Nanobody designs against an FeS-binding protein from Omnitrophica bacterium

The starting design was a 116-residue nanobody that had no well-defined placement on its target, an FeS-binding protein from Omnitrophica bacterium (possibly one domain of it). All structures and effects described here were computed by prediction, and none was measured.

Target sequence: MQEIKIELFIPGEFKDEPIICDMIKNFKVSMKIVEASFSTESGWAYLILSGEDDEINRVFDFLRKKGINVEVREK

Starting nanobody: QVQLVESGGGLVQPRGSLRLSCAASGFTSGIFFMSWYRQAPGKEREMVSTIFGRSGNTNYSDSVKGRFTISRDNAKNTVYLHMNSLKPEDTAVYYCNARLLGSEPWGQGTQVTVSS

Co-folded model of the target and the binder:
Amino acid sequence: MQEIKIELFIPGEFKDEPIICDMIKNFKVSMKIVEASFSTESGWAYLILSGEDDEINRVFDFLRKKGINVEVREK
Amino acid sequence: QVQLVESGGGLVQPRGSLRLSCAASGFTSGIFFMSWYRQAPGKEREMVSTIFGRSGNTNYSDSVKGRFTISRDNAKNTVYLHMNSLKPEDTAVYYCNARLLGSEPWGQGTQVTVSS
């Protein structure tokens, strides 16, 4: 079990897709939102993601396969 | 605070090229990413391209992929939008913005006009 700080940028072409919801529903992770800003133009979130390493990697694979940028932030 | 100043806009012929600049000043170490947006008259503002501060990863809207390139000069705290193969539909005011915790500063915009 680890905590990792990430930023997530969701292009506006995904405005009708439940990206955040699917991250929580389909993977064994929890998240805390530090800050988020979403509009029809784009979405951005700075999150603390918690889970086992392999689940976190599966979330990254899910996001990257869709072309959604995820960045790991160090403390 | 971060201040953003765009420059480099102008009138250009179709299939021409132009380079836009966005100079950032102030607390630039807090920037997560910088983006270019554009807004044509009577249309909603749309994202054009984004460059991420740590990775240097880039993102492009489908309408500009293969024609526009975003880049960054960290020594000058400046982001560029290299626009090639310009079309009349690229005519718009181009805005630079940045994302920080608690704020999202915007530049004043620079006009790009591609003659028909």

Numbering runs sequentially along each chain, without an antibody scheme. Every swap was in the nanobody's binding loops, CDR1 to CDR3. Each candidate was built on and compared with the incumbent, the best design up to that point.

The first candidate swapped F to L at position 52 and S to L at position 55 in CDR2, and S to T at position 103 in CDR3. The modelled interface deteriorated. Neither design had a reliable placement, so no contacts could explain the difference, and the starting design remained the incumbent.

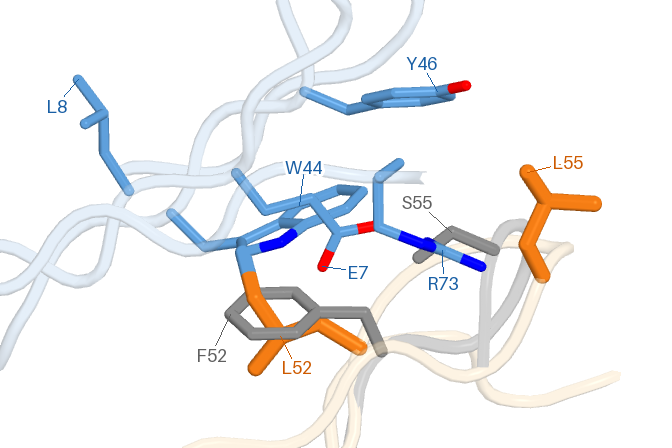
The leucine swaps at 52 and 55 near target E7, W44, Y46 and R73, with the old binder laid onto the new pose (old side chains gray, new orange, target blue). These views use one predicted model apiece and draw its polar contacts as dashes; the description keeps to bonds found in a majority of the models.

Next came F to M at position 33 in CDR1, with R to E at position 54 and S to G at position 55 in CDR2. Predicted affinity increased, and this became the incumbent. The nanobody now settled on the target's strands, with its M33 against the rings of target F9 and W44. Its E54 only grazed target E71, and its G55 made no consistent contact. Flexible methionine may fit against those rings more easily than phenylalanine, though its contribution was not isolated.

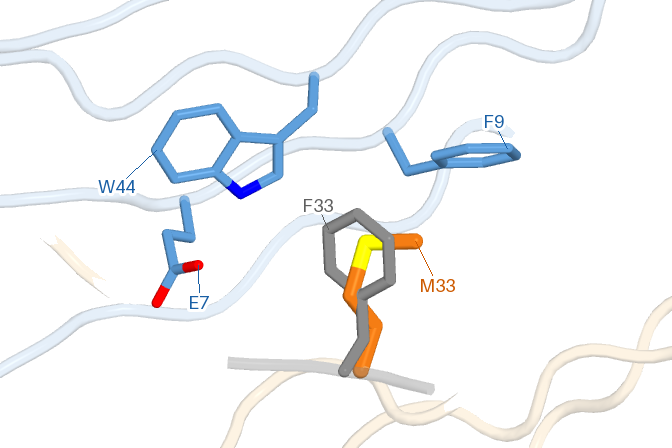
F to M at position 33, with target E7, F9 and W44.

Swapping G to D at position 30, F to L at position 52 and L to V at position 100 improved the modelled interface greatly, and all three were carried forward. At 52, phenylalanine had rested on target F9 and N69, whereas leucine lay against E7, N69, V70 and E71. Nanobody F32 left target L8, F9 and E71 and gained Y46 and R73, while the backbone of nanobody M33 formed a hydrogen bond to target E7. This suggested that the loops had reseated. Position 30 lost its backbone bond to target R73 and only brushed it, and V100 stayed marginal beside target E35.

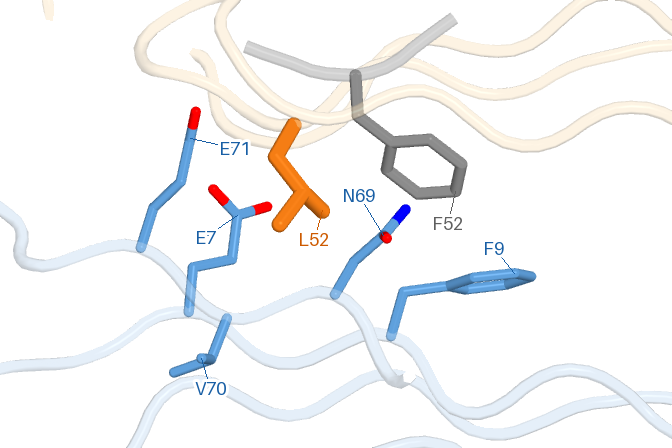
F to L at position 52, with target E7, F9, N69, V70 and E71.

With N to M at position 57 and T to H at position 58, predicted affinity decreased sharply. The asparagine had packed on target N69 and hydrogen-bonded to E71. Methionine packed on both and bonded to E71 through its backbone, and histidine kept the backbone bond from 58 to target N69. Elsewhere, nanobody M47 came off target F9 and nanobody E54 stopped packing on target E71, so the larger side chains may have displaced CDR2.

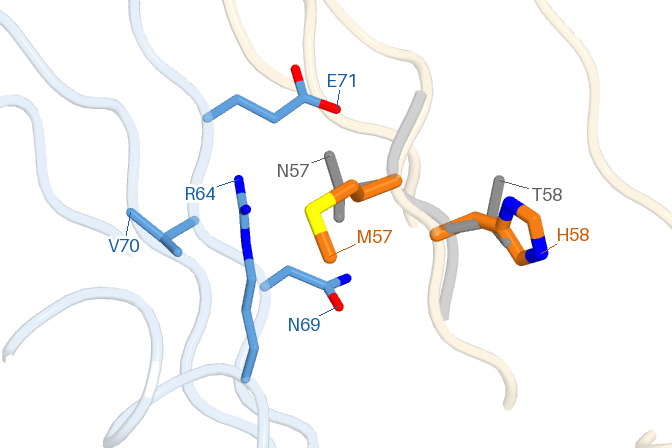
N to M at position 57 and T to H at position 58, with target R64, N69, V70 and E71.

A candidate carrying N to K at position 57 and L to K at position 101 was much less likely to bind, by the model. It had no dependable placement. The old residues had contacted target N69 and E71 (from 57) and E35 and Y46 (from 101). Lysine might seem a natural partner for either glutamate, but the pair did not replace that fit.

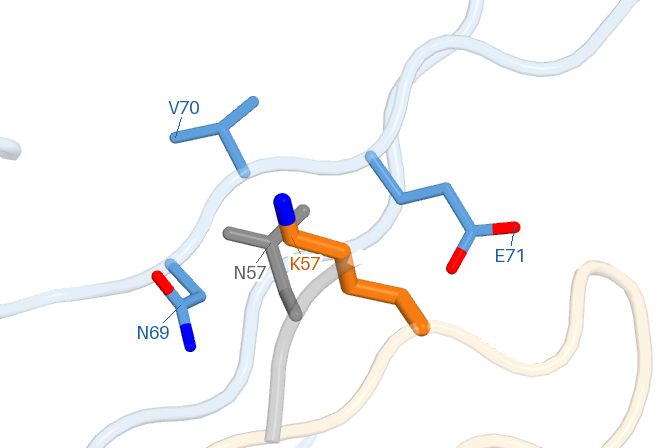
N to K at position 57, with target N69, V70 and E71.

The combination of F to M at position 32, G to Q at position 53 and N to F at position 57 was computed to be strongly unfavorable. The nanobody docked differently. Position 32 gave up target E7, W44, Y46 and R73 for S37, and position 53 lost its backbone bond to target E7. The new F57 lay against target E7, F9, W44 and E71, apparently a poor substitute for the former arrangement.

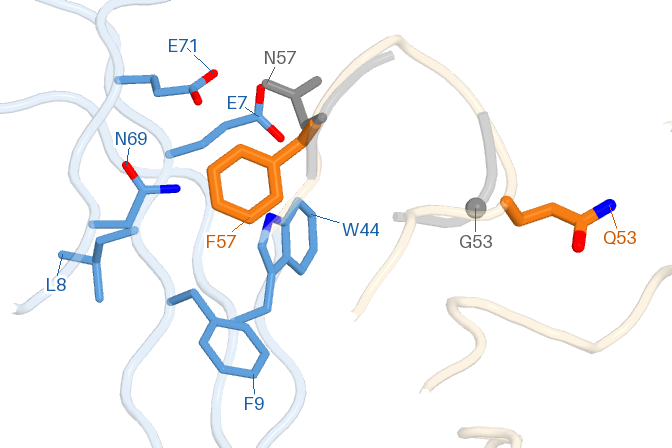
N to F at position 57 and G to Q at position 53 near target E7, F9, W44 and E71, with the old binder laid onto the new pose.

After L to N at position 52 and S to T at position 103, the modelled interface deteriorated severely. No clear docking remained. Serine 103 had only skimmed target E35, so the likelier cause was the loss of leucine, whose nonpolar side chain had covered target E7 and the stretch from N69 to E71.

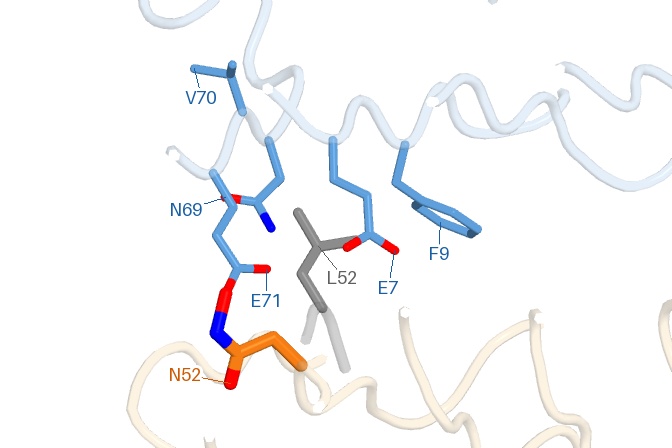
L to N at position 52, with target E7, F9, N69, V70 and E71.

Another candidate combined M to F at position 33, G to M at position 53 and N to S at position 57. Predicted affinity decreased steeply, and the placement became uncertain. Nanobody M33 and G53 had both hydrogen-bonded through their backbones to target E7, a close approach that extra bulk might obstruct. The swap at 57 also removed the asparagine that had bonded to target E71.

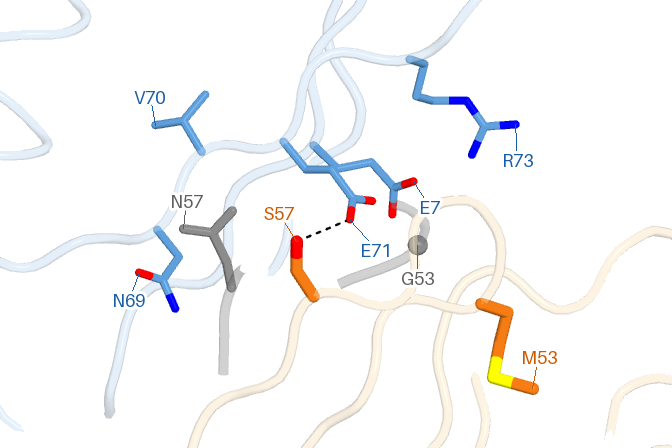
N to S at position 57 and G to M at position 53, with target E7, N69, E71 and R73.

Swaps of S to L at position 29, D to S at position 30 and L to G at position 101 left the nanobody far less likely to bind, by the model. It found no settled position. The two CDR1 residues had contributed little contact, but L101 had packed on target E35 and Y46. Glycine has no side chain to cover that patch, which made it a plausible cause.

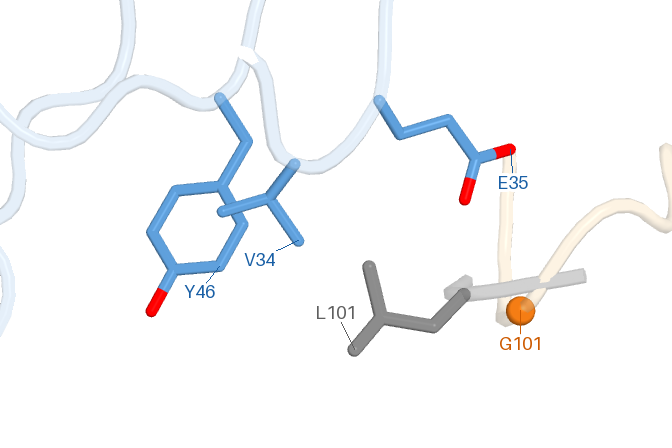
L to G at position 101 near target V34, E35 and Y46, with the variant laid onto the earlier pose.

The set of I to T at position 31, F to G at position 32 and N to V at position 59 was computed to be highly unfavorable, and yielded no reliable complex. Nanobody I31 had only grazed target R73, and N59 had rested on target F9. Removing the F32 ring, which had spanned target E7, W44, Y46 and R73, was probably the heaviest loss.

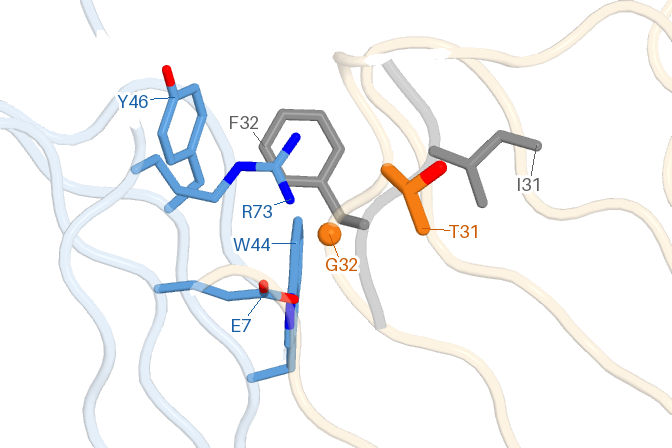
F to G at position 32 and I to T at position 31 near target E7, W44, Y46 and R73, with the variant laid onto the earlier pose.

With E to R at position 54 and N to G at position 57, the modelled interface improved, and this candidate became the incumbent. Glutamate 54 had formed a salt bridge with target R73. Arginine, the starting residue, kept the packing on target E71 and R73 and the backbone bond to E71, and added a hydrogen bond to the backbone of R73. Glycine 57 retained only faint contact with target N69 and E71, so the asparagine's hydrogen bond was not essential.

Charge did not explain the gain, since nanobody R54 now lay near positive target R73 and nanobody D30 near negative target E74. The added hydrogen bond or a more pliable CDR2 may have outweighed these repulsions.

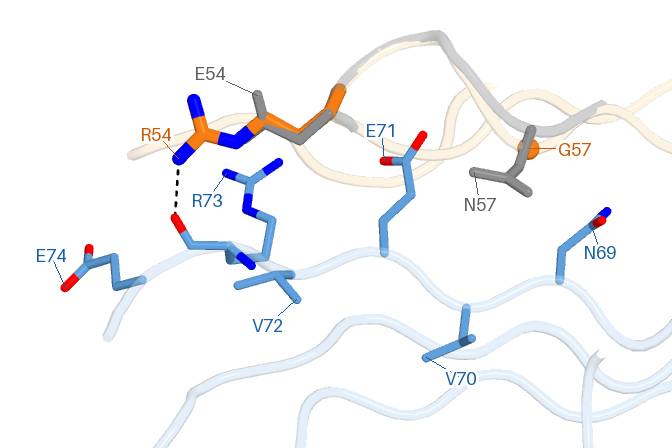
E to R at position 54 and N to G at position 57, with target N69 through E74.

Predicted affinity decreased greatly with M to I at position 33, G to K at position 55 and V to I at position 100. The model could no longer place the nanobody with confidence. Branched isoleucine may not follow methionine's path against target F9 and W44, and lysine may have strained the loop where G55 had made a backbone bond to target E71. Position 100 had been peripheral.

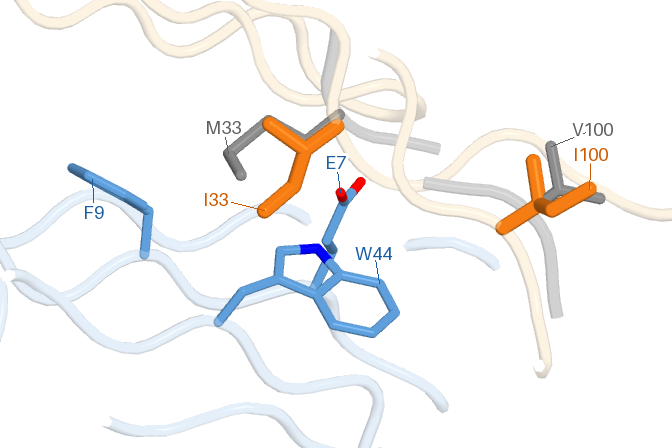
M to I at position 33 and V to I at position 100 near target E7, F9 and W44, with the variant laid onto the earlier pose.

The following candidate had L to Y at position 52, R to K at position 99 and L to R at position 101. It was much less likely to bind, by the model, and lacked a defined placement. All three old residues had been engaged: L52 along target N69 to E71, R99 hydrogen-bonded to target S37 and resting on W44, and L101 on target E35 and Y46. Any of them could have accounted for the drop.

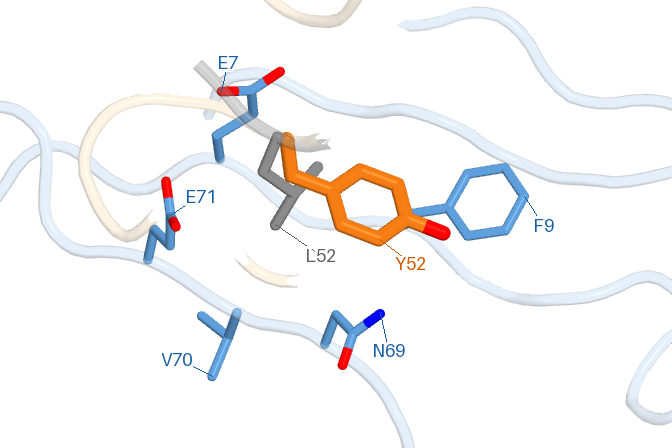
L to Y at position 52 near target E7, F9 and N69 through E71, with the variant laid onto the earlier pose.

Combining M to I at position 33, L to Y at position 52 and L to R at position 101 was computed to be very unfavorable. Keeping nanobody R99 did not preserve the docking. Three nonpolar residues that had packed on the target were reshaped at once, and two of the replacements brought polar groups.

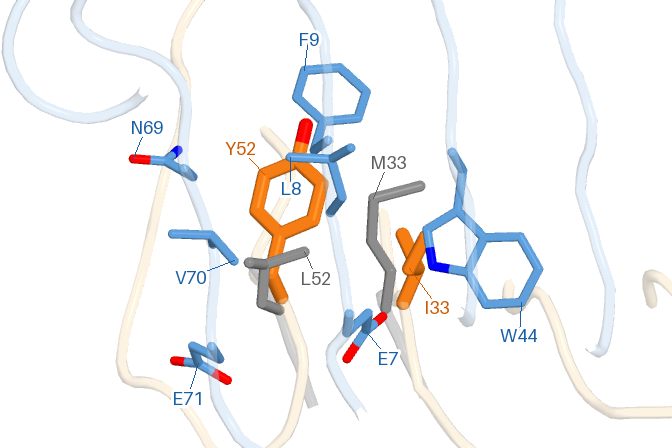
L to Y at position 52 and M to I at position 33 near target E7, F9, W44 and E71, with the variant laid onto the earlier pose.

With only L to Y at position 52 and R to K at position 99, the modelled interface deteriorated badly. The placement was lost even with nanobody M33 and L101 intact. Tyrosine was common to this candidate and the previous two, suggesting that its ring was too large for leucine's place against target N69 to E71, although it was never tried alone.

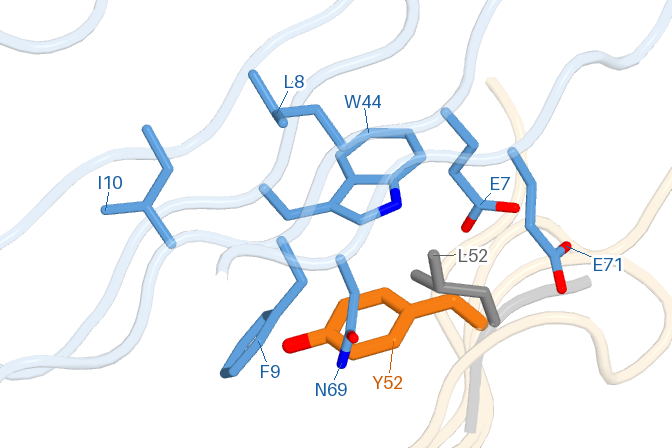
L to Y at position 52 near target E7, F9, N69 and E71, with the variant laid onto the earlier pose.

For F to L at position 32, R to M at position 99 and V to K at position 100, predicted affinity decreased. Leucine reached the same target residues as the ring had. Methionine packed on target S37 and W44 but lacked arginine's hydrogen bond to S37, and lysine made no lasting contact. Nanobody L52 also slipped off target V70, and nanobody R54 lost its bond to the backbone of target R73. The fit seemed looser, despite relief of the repulsion between nanobody D30 and target E74.

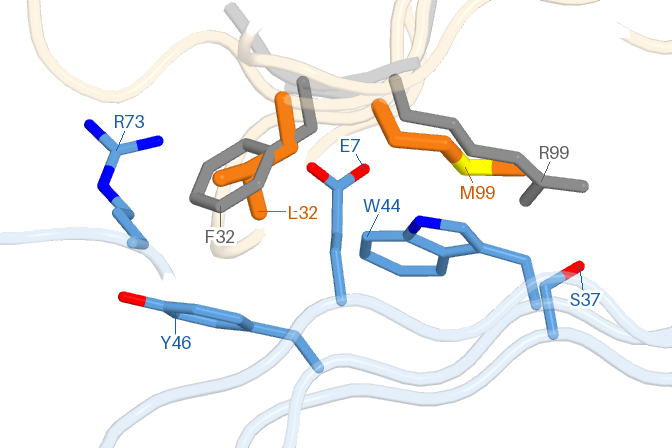
F to L at position 32 and R to M at position 99, with target E7, S37, W44, Y46 and R73.

A candidate with D to N at position 30, M to Y at position 33 and G to A at position 56 was far less likely to bind, by the model. Neutral asparagine gave up the salt bridge that D30 made with target R73 in the incumbent, along with the repulsion from E74. Tyrosine kept methionine's contacts with target E7, F9 and W44, and alanine kept the backbone bond to target E71. Nanobody I31 even gained a backbone bond to target R73, and nanobody R99 a salt bridge with target E35. The contacts did not readily explain so large a decline.

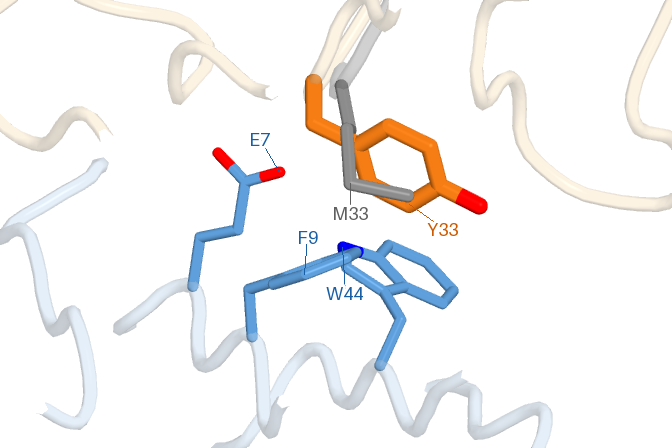
M to Y at position 33, with target E7, F9 and W44.

The pair F to Y at position 32 and G to L at position 56 was computed to be strongly unfavorable, with no convincing placement. Tyrosine added a hydroxyl to the ring that had lain against target W44 and Y46, and leucine added bulk where the backbone had bonded to target E71. Either could have crowded the interface.

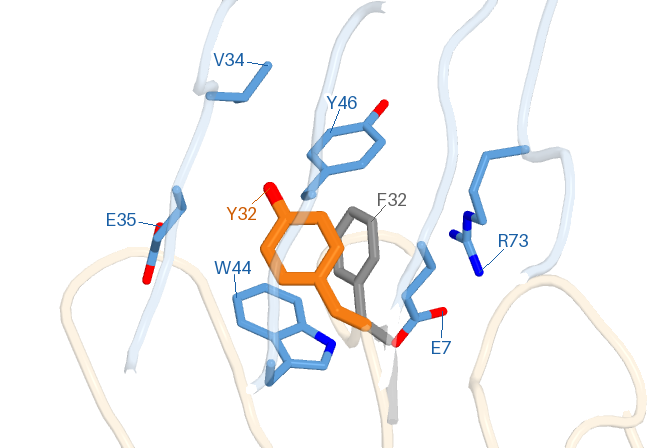
F to Y at position 32 near target E7, W44, Y46 and R73, with the variant laid onto the earlier pose.

Swapping F to T at position 32 and R to H at position 54 made the modelled interface deteriorate sharply. The docking became uncertain. Both old residues had packed on target R73, and their shorter replacements probably could not reproduce the ring's broad coverage or arginine's reach to the target backbone.

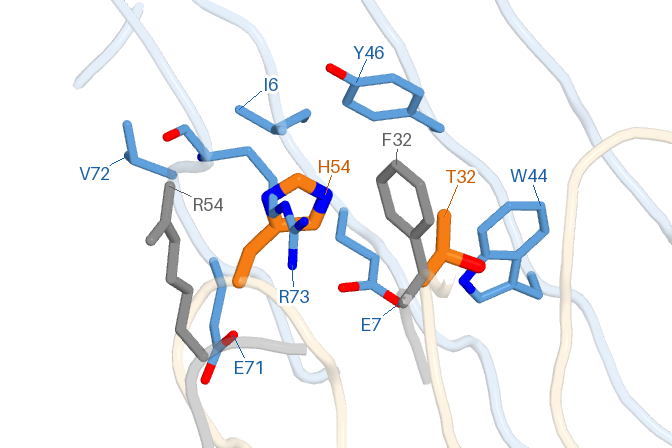
R to H at position 54 and F to T at position 32 near target W44, Y46, E71 and R73, with the variant laid onto the earlier pose.

The best design overall was the candidate that introduced R54 and G57. It differed from the start by D30, M33, L52, G55, G57 and V100. Its predicted affinity was far higher than the start's, with moderate confidence in the modelled interface.

Final nanobody: QVQLVESGGGLVQPRGSLRLSCAASGFTSDIFMMSWYRQAPGKEREMVSTILGRGGGTNYSDSVKGRFTISRDNAKNTVYLHMNSLKPEDTAVYYCNARVLGSEPWGQGTQVTVSS

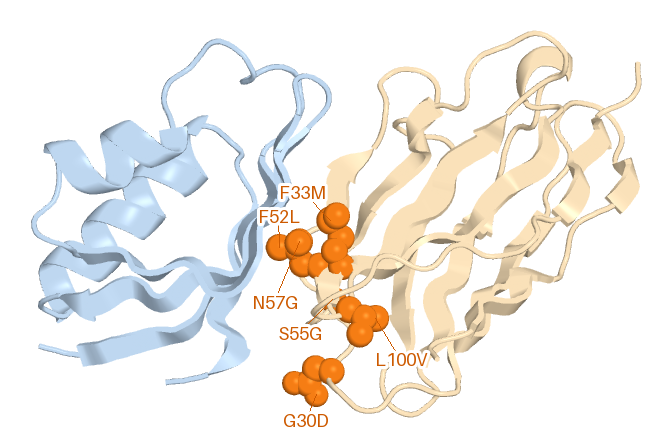
The final complex, with the target pale blue, the nanobody pale orange and side chains that differ from the start as orange spheres.

The predictions favored a binder that covered the target's exposed strands with fitted nonpolar side chains and backbone hydrogen bonds. Because swaps always came in groups, each preference is an inference. In CDR1, the model favored phenylalanine at 32 across target E7, W44, Y46 and R73, flexible methionine at 33 on F9 and W44, and aspartate at 30 beside R73. In CDR2, it favored leucine at 52, arginine at 54 and glycines at 53 and 55 to 57, with the loop's backbone bonding to target E7, N69 and E71. Nanobody T50 and N59 helped cover target F9. In CDR3, it favored arginine at 99 against target S37 and W44, leucine at 101 on E35 and Y46, and a backbone bond from nanobody G102 to target E35.

The predictions argued against bulk at the CDR2 glycines, aromatic or polar residues at 52, replacing the residues at 32 or 33, and glycine or a positive charge at 101. Shape and backbone bonding appeared to be better guides to this target than charge matching alone.